Changes to a minibinder against an HTH gntR-type domain-containing protein from Phytohabitans rumicis

Target sequence: MITLGCRTEAPETPMPIPMGYREIAADLRTRIEGGEYKRGEPLPTYRELAALYSVGITTMQRAIRELMFEGLVVGRQGKHLYVTEDAAP

Starting binder sequence: PSDLEIAVEALLRAREIMNDGYGYNLTVNEVKREFERAAERRGLSEGASLEDLFEAMAEGYRELYKRKGLDPFDEEDAAILRDVLEETRREMQ

A model of the two together, with the target as the first chain:
Amino acid sequence: MITLGCRTEAPETPMPIPMGYREIAADLRTRIEGGEYKRGEPLPTYRELAALYSVGITTMQRAIRELMFEGLVVGRQGKHLYVTEDAAP
Amino acid sequence: PSDLEIAVEALLRAREIMNDGYGYNLTVNEVKREFERAAERRGLSEGASLEDLFEAMAEGYRELYKRKGLDPFDEEDAAILRDVLEETRREMQ
Repeated sequence: MITLGCRTEAPETPMPIPMGYREIAADLRTRIEGGEYKRGEPLPTYRELAALYSVGITTMQRAIRELMFEGLVVGRQGKHLYVTEDAAP
Repeated sequence: PSDLEIAVEALLRAREIMNDGYGYNLTVNEVKREFERAAERRGLSEGASLEDLFEAMAEGYRELYKRKGLDPFDEEDAAILRDVLEETRREMQ
């Protein structure tokens, strides 16, 4: 029943909670499946991905590890992550 | 925790990132040994500053890369190592 008017100058603010590594993995999986990164194409580096998701590098590493376990991403010497050629649906 | 404890934790976290992301098969023992050798070459004590410890970590990884025939340790590797060290410091302090 209590109503407060005059809240128009600020958007809703729960402070953004950083994405957890599982949420990052899910989002990156969707991008890969949606064709944003093609099979065999290099992904952004660890540091670039960490910046994209606004997380620390170890959180990003855990997210990448999930995708590697799923067979979607592979590391190659030459210091790049790649979408696998054999990714299965 | 001491700067050494922070550096050792970061050293091992960097190993996992390099193994996962690059497919390098670096063992804990290899990484520690090369770090210890680098620290000895640099005359570092257990009270060494975090910056001095970082330099020993980087040198150790550079030597390990050479020993294993990997692409040379470069600026991106150093940046990853620096990021891991900074993150580890914040987490442990």

All structures here, and every verdict on whether a change strengthens, weakens or preserves binding, are computed rather than measured.

The first design changes binder Glu16 to Gln and Val84 to Pro. Predicted binding is diminished, and the starting sequence remains the running best. Glu16 had formed a salt bridge with target Arg65, while Val84, in helix 4, had grazed target Ile57. The variant cannot be placed reliably on the target, so its contacts are unknown. Glutamine gives up the charge and proline tends to break a helix; either could be responsible.

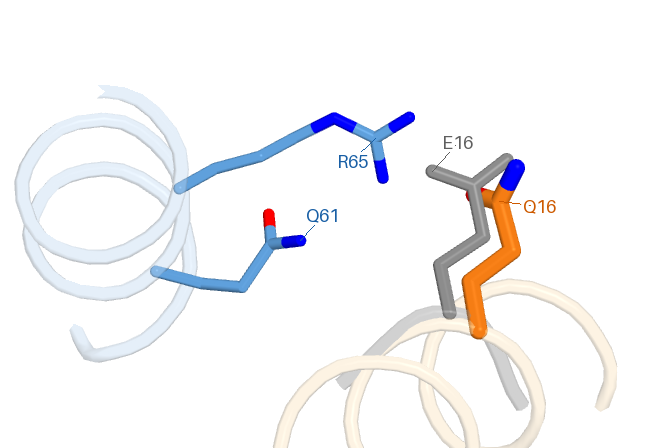
Binder Glu16 to Gln near target Gln61 and Arg65, with the old side chain in gray, the new one in orange and target residues in blue. In every panel, a dashed line is a polar contact in that particular model; the discussion ignores those that don't recur across predictions.

When binder Gly21 to Ala and Asp83 to Glu are modeled together, the complex is essentially unaffected, and neither is kept. Gly21, in helix 1, lies loosely against a target patch that includes Tyr46, Met68 and Leu81, and alanine's methyl group reaches Tyr46. In helix 4, Glu83 preserves the salt bridge to target Arg47 and also rests against that side chain. Binder Glu76 gains contact with Arg47 while binder Glu87 loses contact with target Gly56, so small gains and losses may cancel.

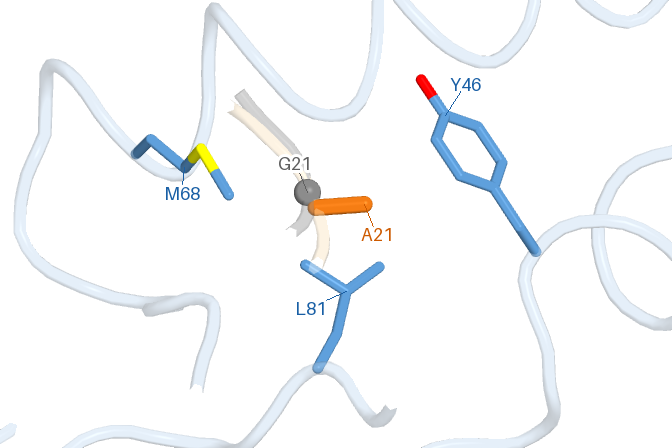
Binder Gly21 to Ala, with target Tyr46, Met68 and Leu81.

With binder Gly21 changed to Glu, the design is predicted to outperform the running best, and it takes its place. Where glycine offered no side chain, glutamate fits against target Thr45, Tyr46 and Leu81 and hydrogen bonds to the Tyr46 backbone. Tyr46 begins a helix, where exposed backbone NH groups welcome a negative charge. The gain probably comes from filling the space and supplying that partner.

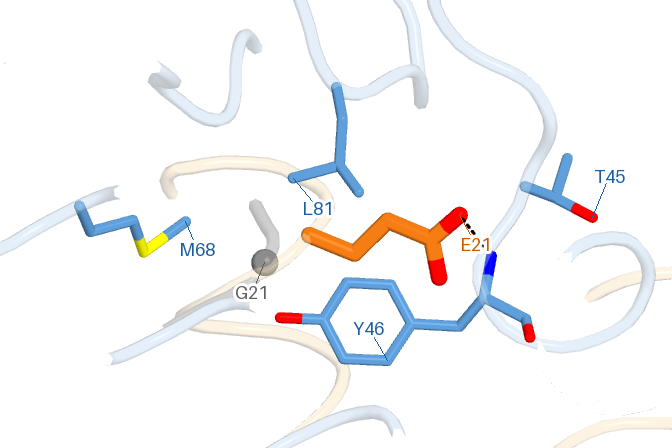
Binder Gly21 to Glu, with target Thr45, Tyr46, Met68 and Leu81.

Next, binder Glu21 to Lys and Glu87 to Phe are examined. Predicted binding is greatly diminished, and both glutamates stay. Glu21 had bonded to the backbone of target Tyr46, and Glu87, in helix 4, to the backbone of target Ile57 and to Thr58. No trustworthy arrangement of the complex emerges for the variant. Neither replacement can accept those hydrogen bonds, a plausible cause, though the damage cannot be divided between them.

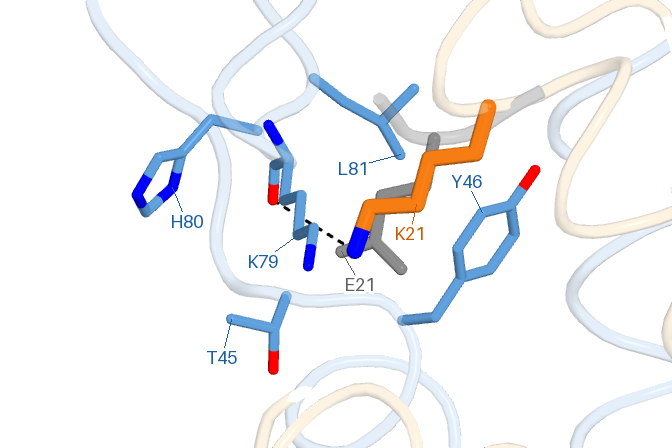
Binder Glu21 to Lys, with target Thr45, Tyr46, Lys79, His80 and Leu81.

When binder Leu70 to Lys and Ile80 to Met are modeled, the complex is destabilized, and the pair is dropped. Leu70 sits in a loop without lasting target contact, and lysine there only brushes target Gln77. Met80, in helix 4, lies against target Arg47 as isoleucine did. These contacts do not explain the loss.

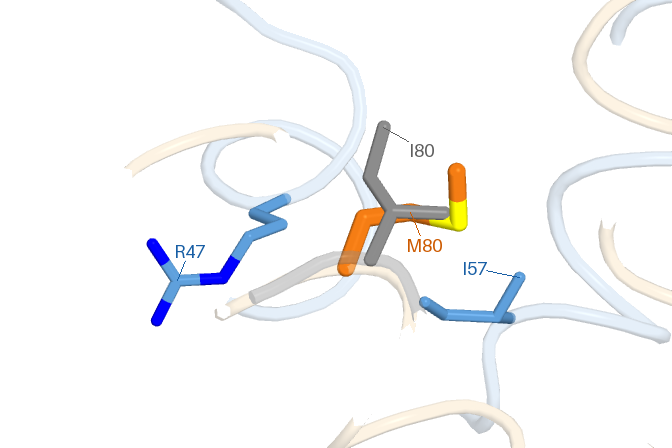
Binder Ile80 to Met, with target Arg47 and Ile57.

With binder Glu5 changed to Asp, the design roughly matches the running best in predicted binding and is not adopted. This helix 1 position makes no sustained contact with the target in either form, and the charge is conserved, so little effect is unsurprising.

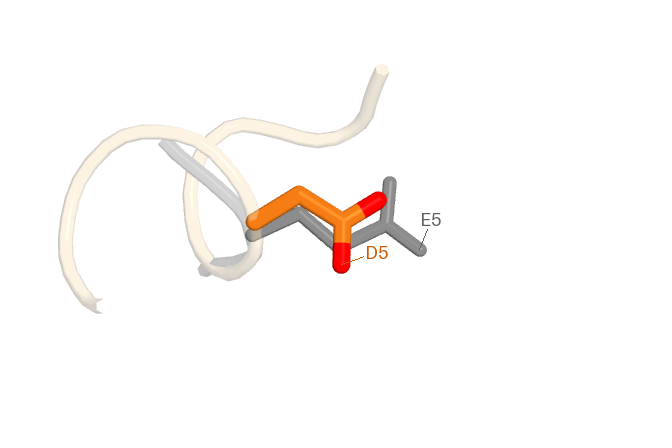
Binder Glu5 to Asp, with no target residue near enough to be drawn.

Here binder Glu16 to Asp and Glu21 to Gln are examined. Computed binding is weakened, and the running best stands. The shorter Asp16 loses the salt bridge to target Arg65 and only skims it and Gln61. Gln21 retains contact with target Thr45 and Tyr46, including the backbone hydrogen bond, but loses Leu81. A neutral amide may be a weaker partner for that backbone than a carboxylate, although this design cannot separate the two changes.

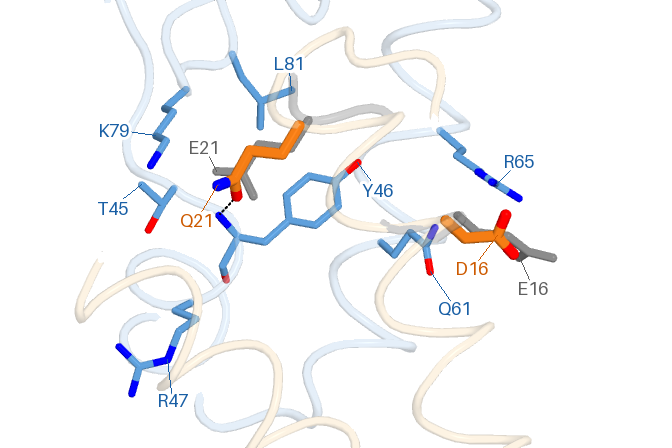
Binder Glu21 to Gln and Glu16 to Asp, with target Thr45, Tyr46, Arg47, Gln61, Arg65, Lys79 and Leu81.

When binder Leu70 to Asn is modeled alone, the complex is destabilized, so leucine stays. Asparagine adds only a faint touch on target Gln77, and leucine had no regular target contact to lose. Both polar replacements tried here appear in poorer designs, which suggests that leucine may support the binder's own loop.

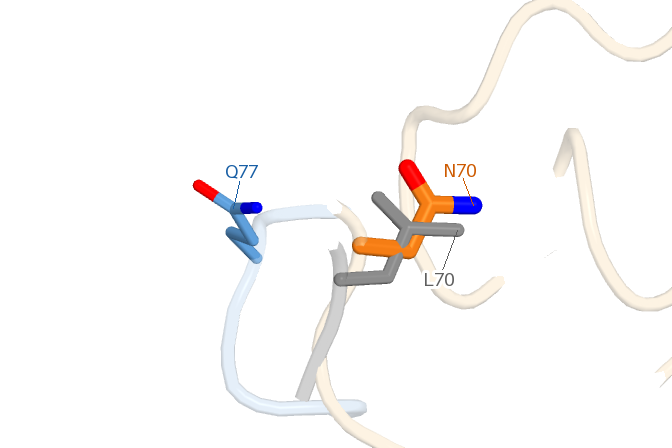
Binder Leu70 to Asn, with target Gln77.

With binder Asp20 changed to Gln, the design is predicted to underperform the running best and is set aside. Asp20, in helix 1, hydrogen bonds to target Gln61, lies against Arg65 and Met68, and forms a salt bridge with Arg65. Glutamine keeps the Gln61 bond and the Met68 contact and adds a hydrogen bond to target Tyr46, while binder Glu16 gains one to Gln61. The hold of position 20 on Arg65 is gone, however, and the added bonds apparently do not repay the lost charge pairing.

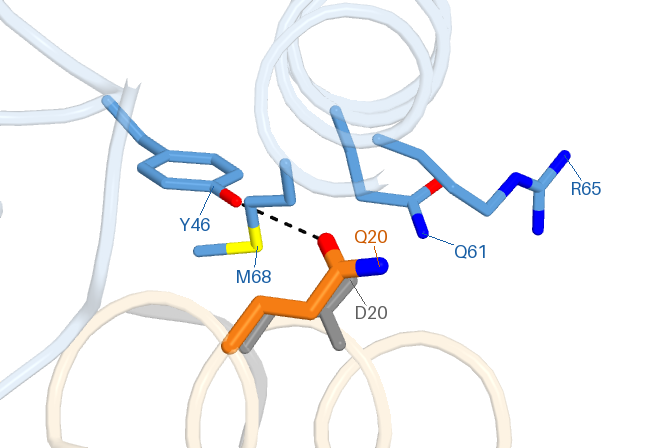
Binder Asp20 to Gln, with target Tyr46, Gln61, Arg65 and Met68.

The next design combines binder Glu21 to Ser with Asp74 to Trp. Predicted binding falls sharply, and neither is retained. Serine still meets target Tyr46 but loses the backbone hydrogen bond, along with Thr45 and Leu81. In the loop, Trp74 trades a salt bridge with target Lys79 for a glancing contact. Binder Asp71 picks up a hydrogen bond to the backbone of target Gly78, seemingly too little to offset removing both acids.

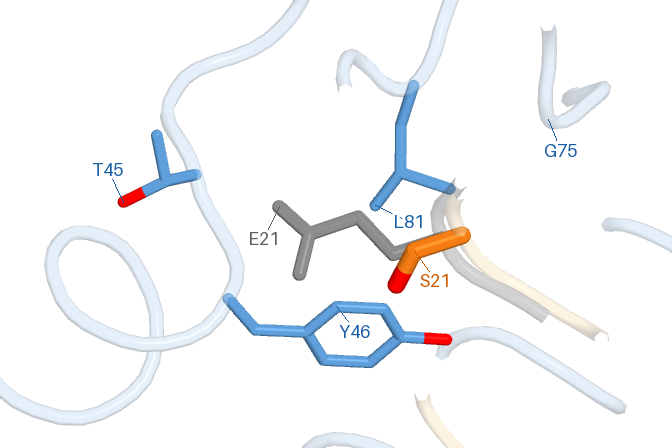
Binder Glu21 to Ser, with target Thr45, Tyr46, Gly75 and Leu81.

When binder Ile17 to Val and Phe73 to Val are modeled, the complex is less stable, and the running best is unchanged. Ile17, in helix 1, nestles among target Tyr46, Ile57 and Gln61; the smaller valine no longer reaches Ile57. Loop position 73 only grazes target Lys79 either way, and binder Glu16 gains a backbone hydrogen bond with Gln61. Reduced hydrophobic contact at 17 is a reasonable explanation, but losing the Phe73 ring could also unsettle the binder.

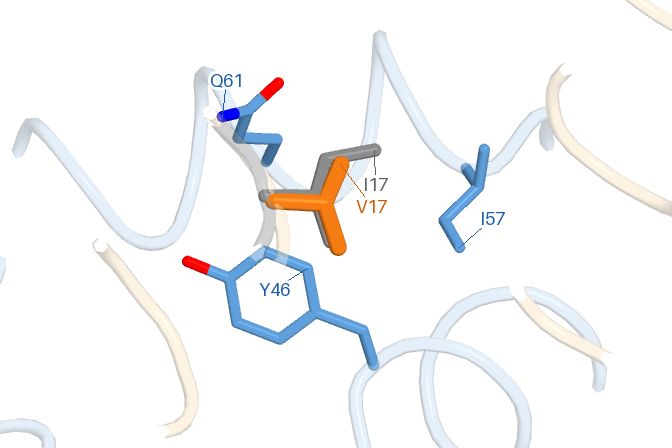
Binder Ile17 to Val, with target Tyr46, Ile57 and Gln61.

With binder Glu21 to Ala and Asp71 to Ser in place, the design is predicted to fall short of the running best and is discarded. Alanine keeps only the contact with target Tyr46, without the hydrogen bond. Loop residue Asp71 had lightly touched target Gly78 and Lys79, whereas serine bonds to the backbone of target Gln77. Binder Ile80 also gains contact with target Ile57. These additions probably fail to replace what Glu21 supplied.

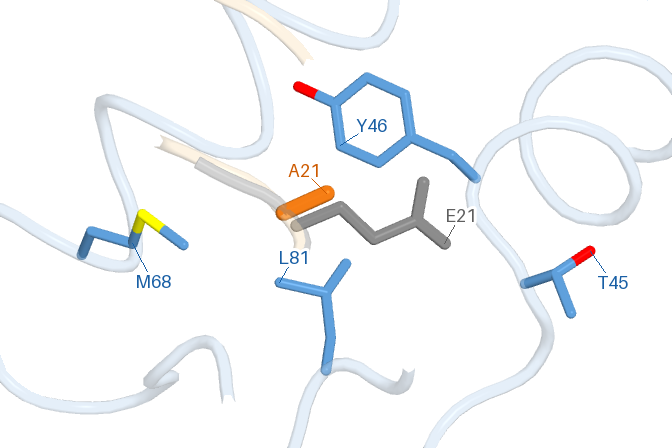
Binder Glu21 to Ala, with target Thr45, Tyr46, Met68 and Leu81.

Here binder Glu16 to Asp is examined together with binder Tyr65 to Phe. Predicted binding is enhanced, and both changes enter the running best. Asp16 gives up the salt bridge to target Arg65 and makes a backbone hydrogen bond with target Gln61. Position 65, in binder helix 3, has marginal contact with target Lys79 before and after, while binder Asp77 now leans against that lysine. The contacts do not clearly assign the gain. They do show that the salt bridge from 16 is dispensable here, which casts more suspicion on Gln21 in the earlier Asp16 design.

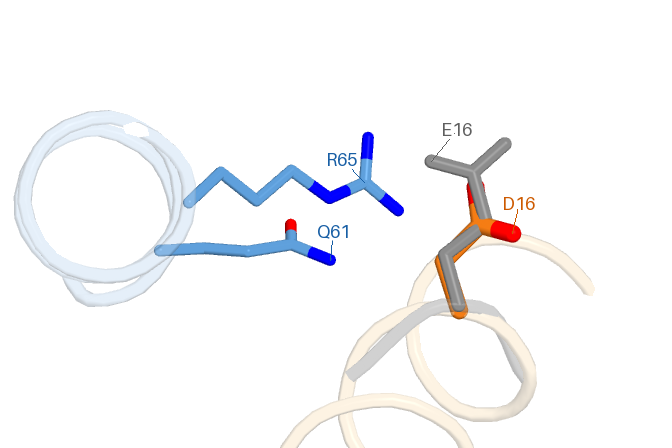
Binder Glu16 to Asp, with target Gln61 and Arg65.

When binder Asp20 to Glu and Gly23 to Asp are modeled, the complex is stabilized, and this becomes the running best. Glu20 keeps the hydrogen bond to target Gln61 and the salt bridge to Arg65, sits closer against Gln61, and adds a hydrogen bond to target Tyr46. It thus offers the reach of the earlier glutamine with the charge intact. Loop residue Gly23 had only skirted target Gly75, Arg76 and Gln77; aspartate settles against Arg76, and binder Glu21 gains a hydrogen bond between its backbone and that of Arg76. Either change, or both, may supply the benefit.

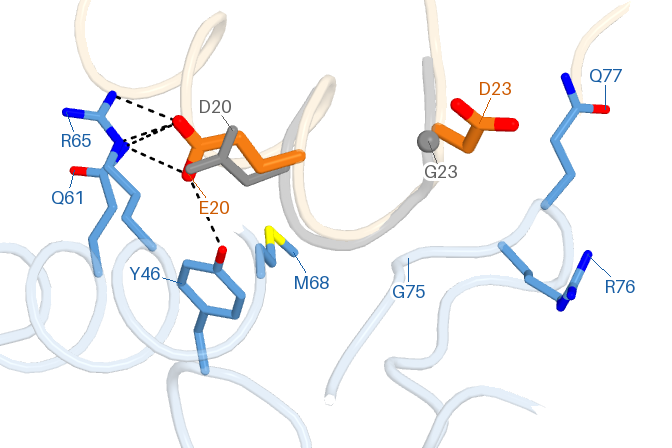
Binder Asp20 to Glu and Gly23 to Asp, with target Tyr46, Gln61, Arg65, Met68, Gly75, Arg76 and Gln77.

With binder Glu20 to Asp and Glu21 to Phe in place, the design is predicted to underperform the running best by a wide margin, and both glutamates remain. Asp20 still engages target Gln61 and Arg65 but loses the bond to Tyr46. Phe21 contacts target Tyr46, Gln61, Ile64 and Leu81, yet loses Thr45 and the hydrogen bonds to the Tyr46 and Arg76 backbones. Binder Ile17 also parts from Tyr46, and binder Ile80 shifts from target Arg47 to Tyr46. Since Asp20 served in earlier running bests, the bulky ring is the likelier main cause.

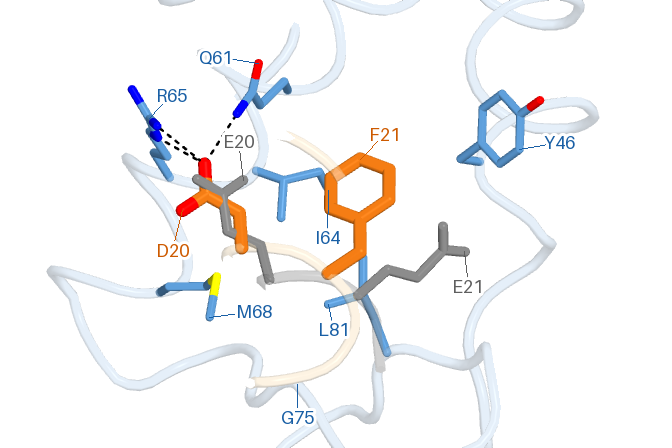
Binder Glu21 to Phe and Glu20 to Asp, with target Tyr46, Gln61, Ile64, Arg65, Met68, Gly75 and Leu81.

Here binder Ile17 to Gln and Ala79 to Ser are examined. Predicted binding is severely diminished, and the pair is rejected. Ile17 had rested against target Tyr46, Ile57 and Gln61, and Ala79, in helix 4, against target Arg47. The variant's position on the target is too uncertain to read contacts from. Both changes put polar groups where nonpolar ones met the target, which may explain the loss without singling out either.

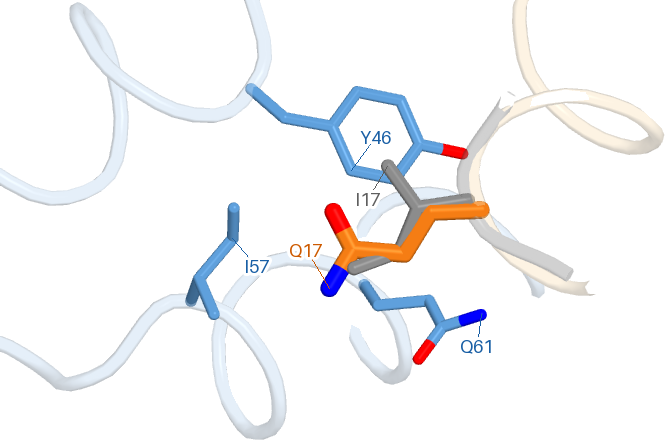
Binder Ile17 to Gln, with the variant laid onto the earlier design's pose beside target Tyr46, Ile57 and Gln61.

The best design overall carries Glu16 to Asp, Asp20 to Glu, Gly21 to Glu, Gly23 to Asp and Tyr65 to Phe. It is predicted to bind far better than the start, with a confidently modeled interface.

Final binder sequence: PSDLEIAVEALLRARDIMNEEYDYNLTVNEVKREFERAAERRGLSEGASLEDLFEAMAEGYRELFKRKGLDPFDEEDAAILRDVLEETRREMQ

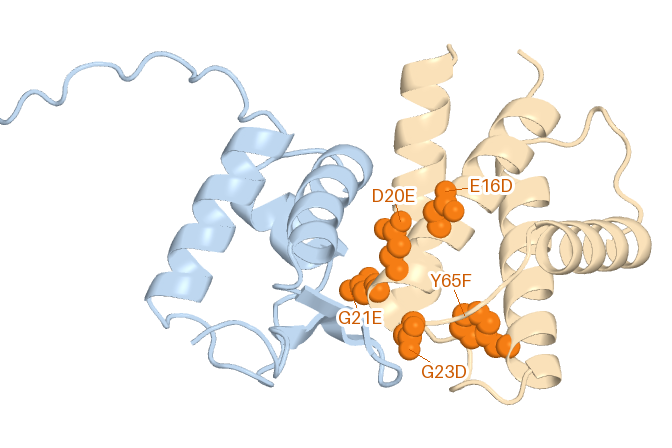
The whole final complex, with the target in pale blue, the binder in pale orange and side chains that differ from the start as orange spheres.

For this target, the predictions favor well-placed acidic side chains around a small hydrophobic contact. The clearest preference is glutamate at binder position 21, fitting against target Thr45, Tyr46 and Leu81 and bonding to the Tyr46 backbone. Position 20 favors an acid for target Arg65, with glutamate also reaching Tyr46, and position 17 appears to suit isoleucine against target Tyr46, Ile57 and Gln61. Binder residues 22 to 24 follow target Arg76, Gln77 and Lys79.

The rest of the modeled interface is less directly tested. Binder Asp74 and Asp77 pair with target Lys79, and binder Glu76 and Asp83 with target Arg47, which also rests on binder Ala79 and Ile80. Binder Val84 meets target Ile57, and binder Glu87 bonds to the backbone at target Ile57 and Thr58. The predictions argue against neutralizing position 20, replacing Glu21 or making Leu70 polar. On the weaker evidence of paired changes, they also disfavor smaller or polar residues at 17, aromatic residues in place of the acids at 74 and 87, and proline within helix 4.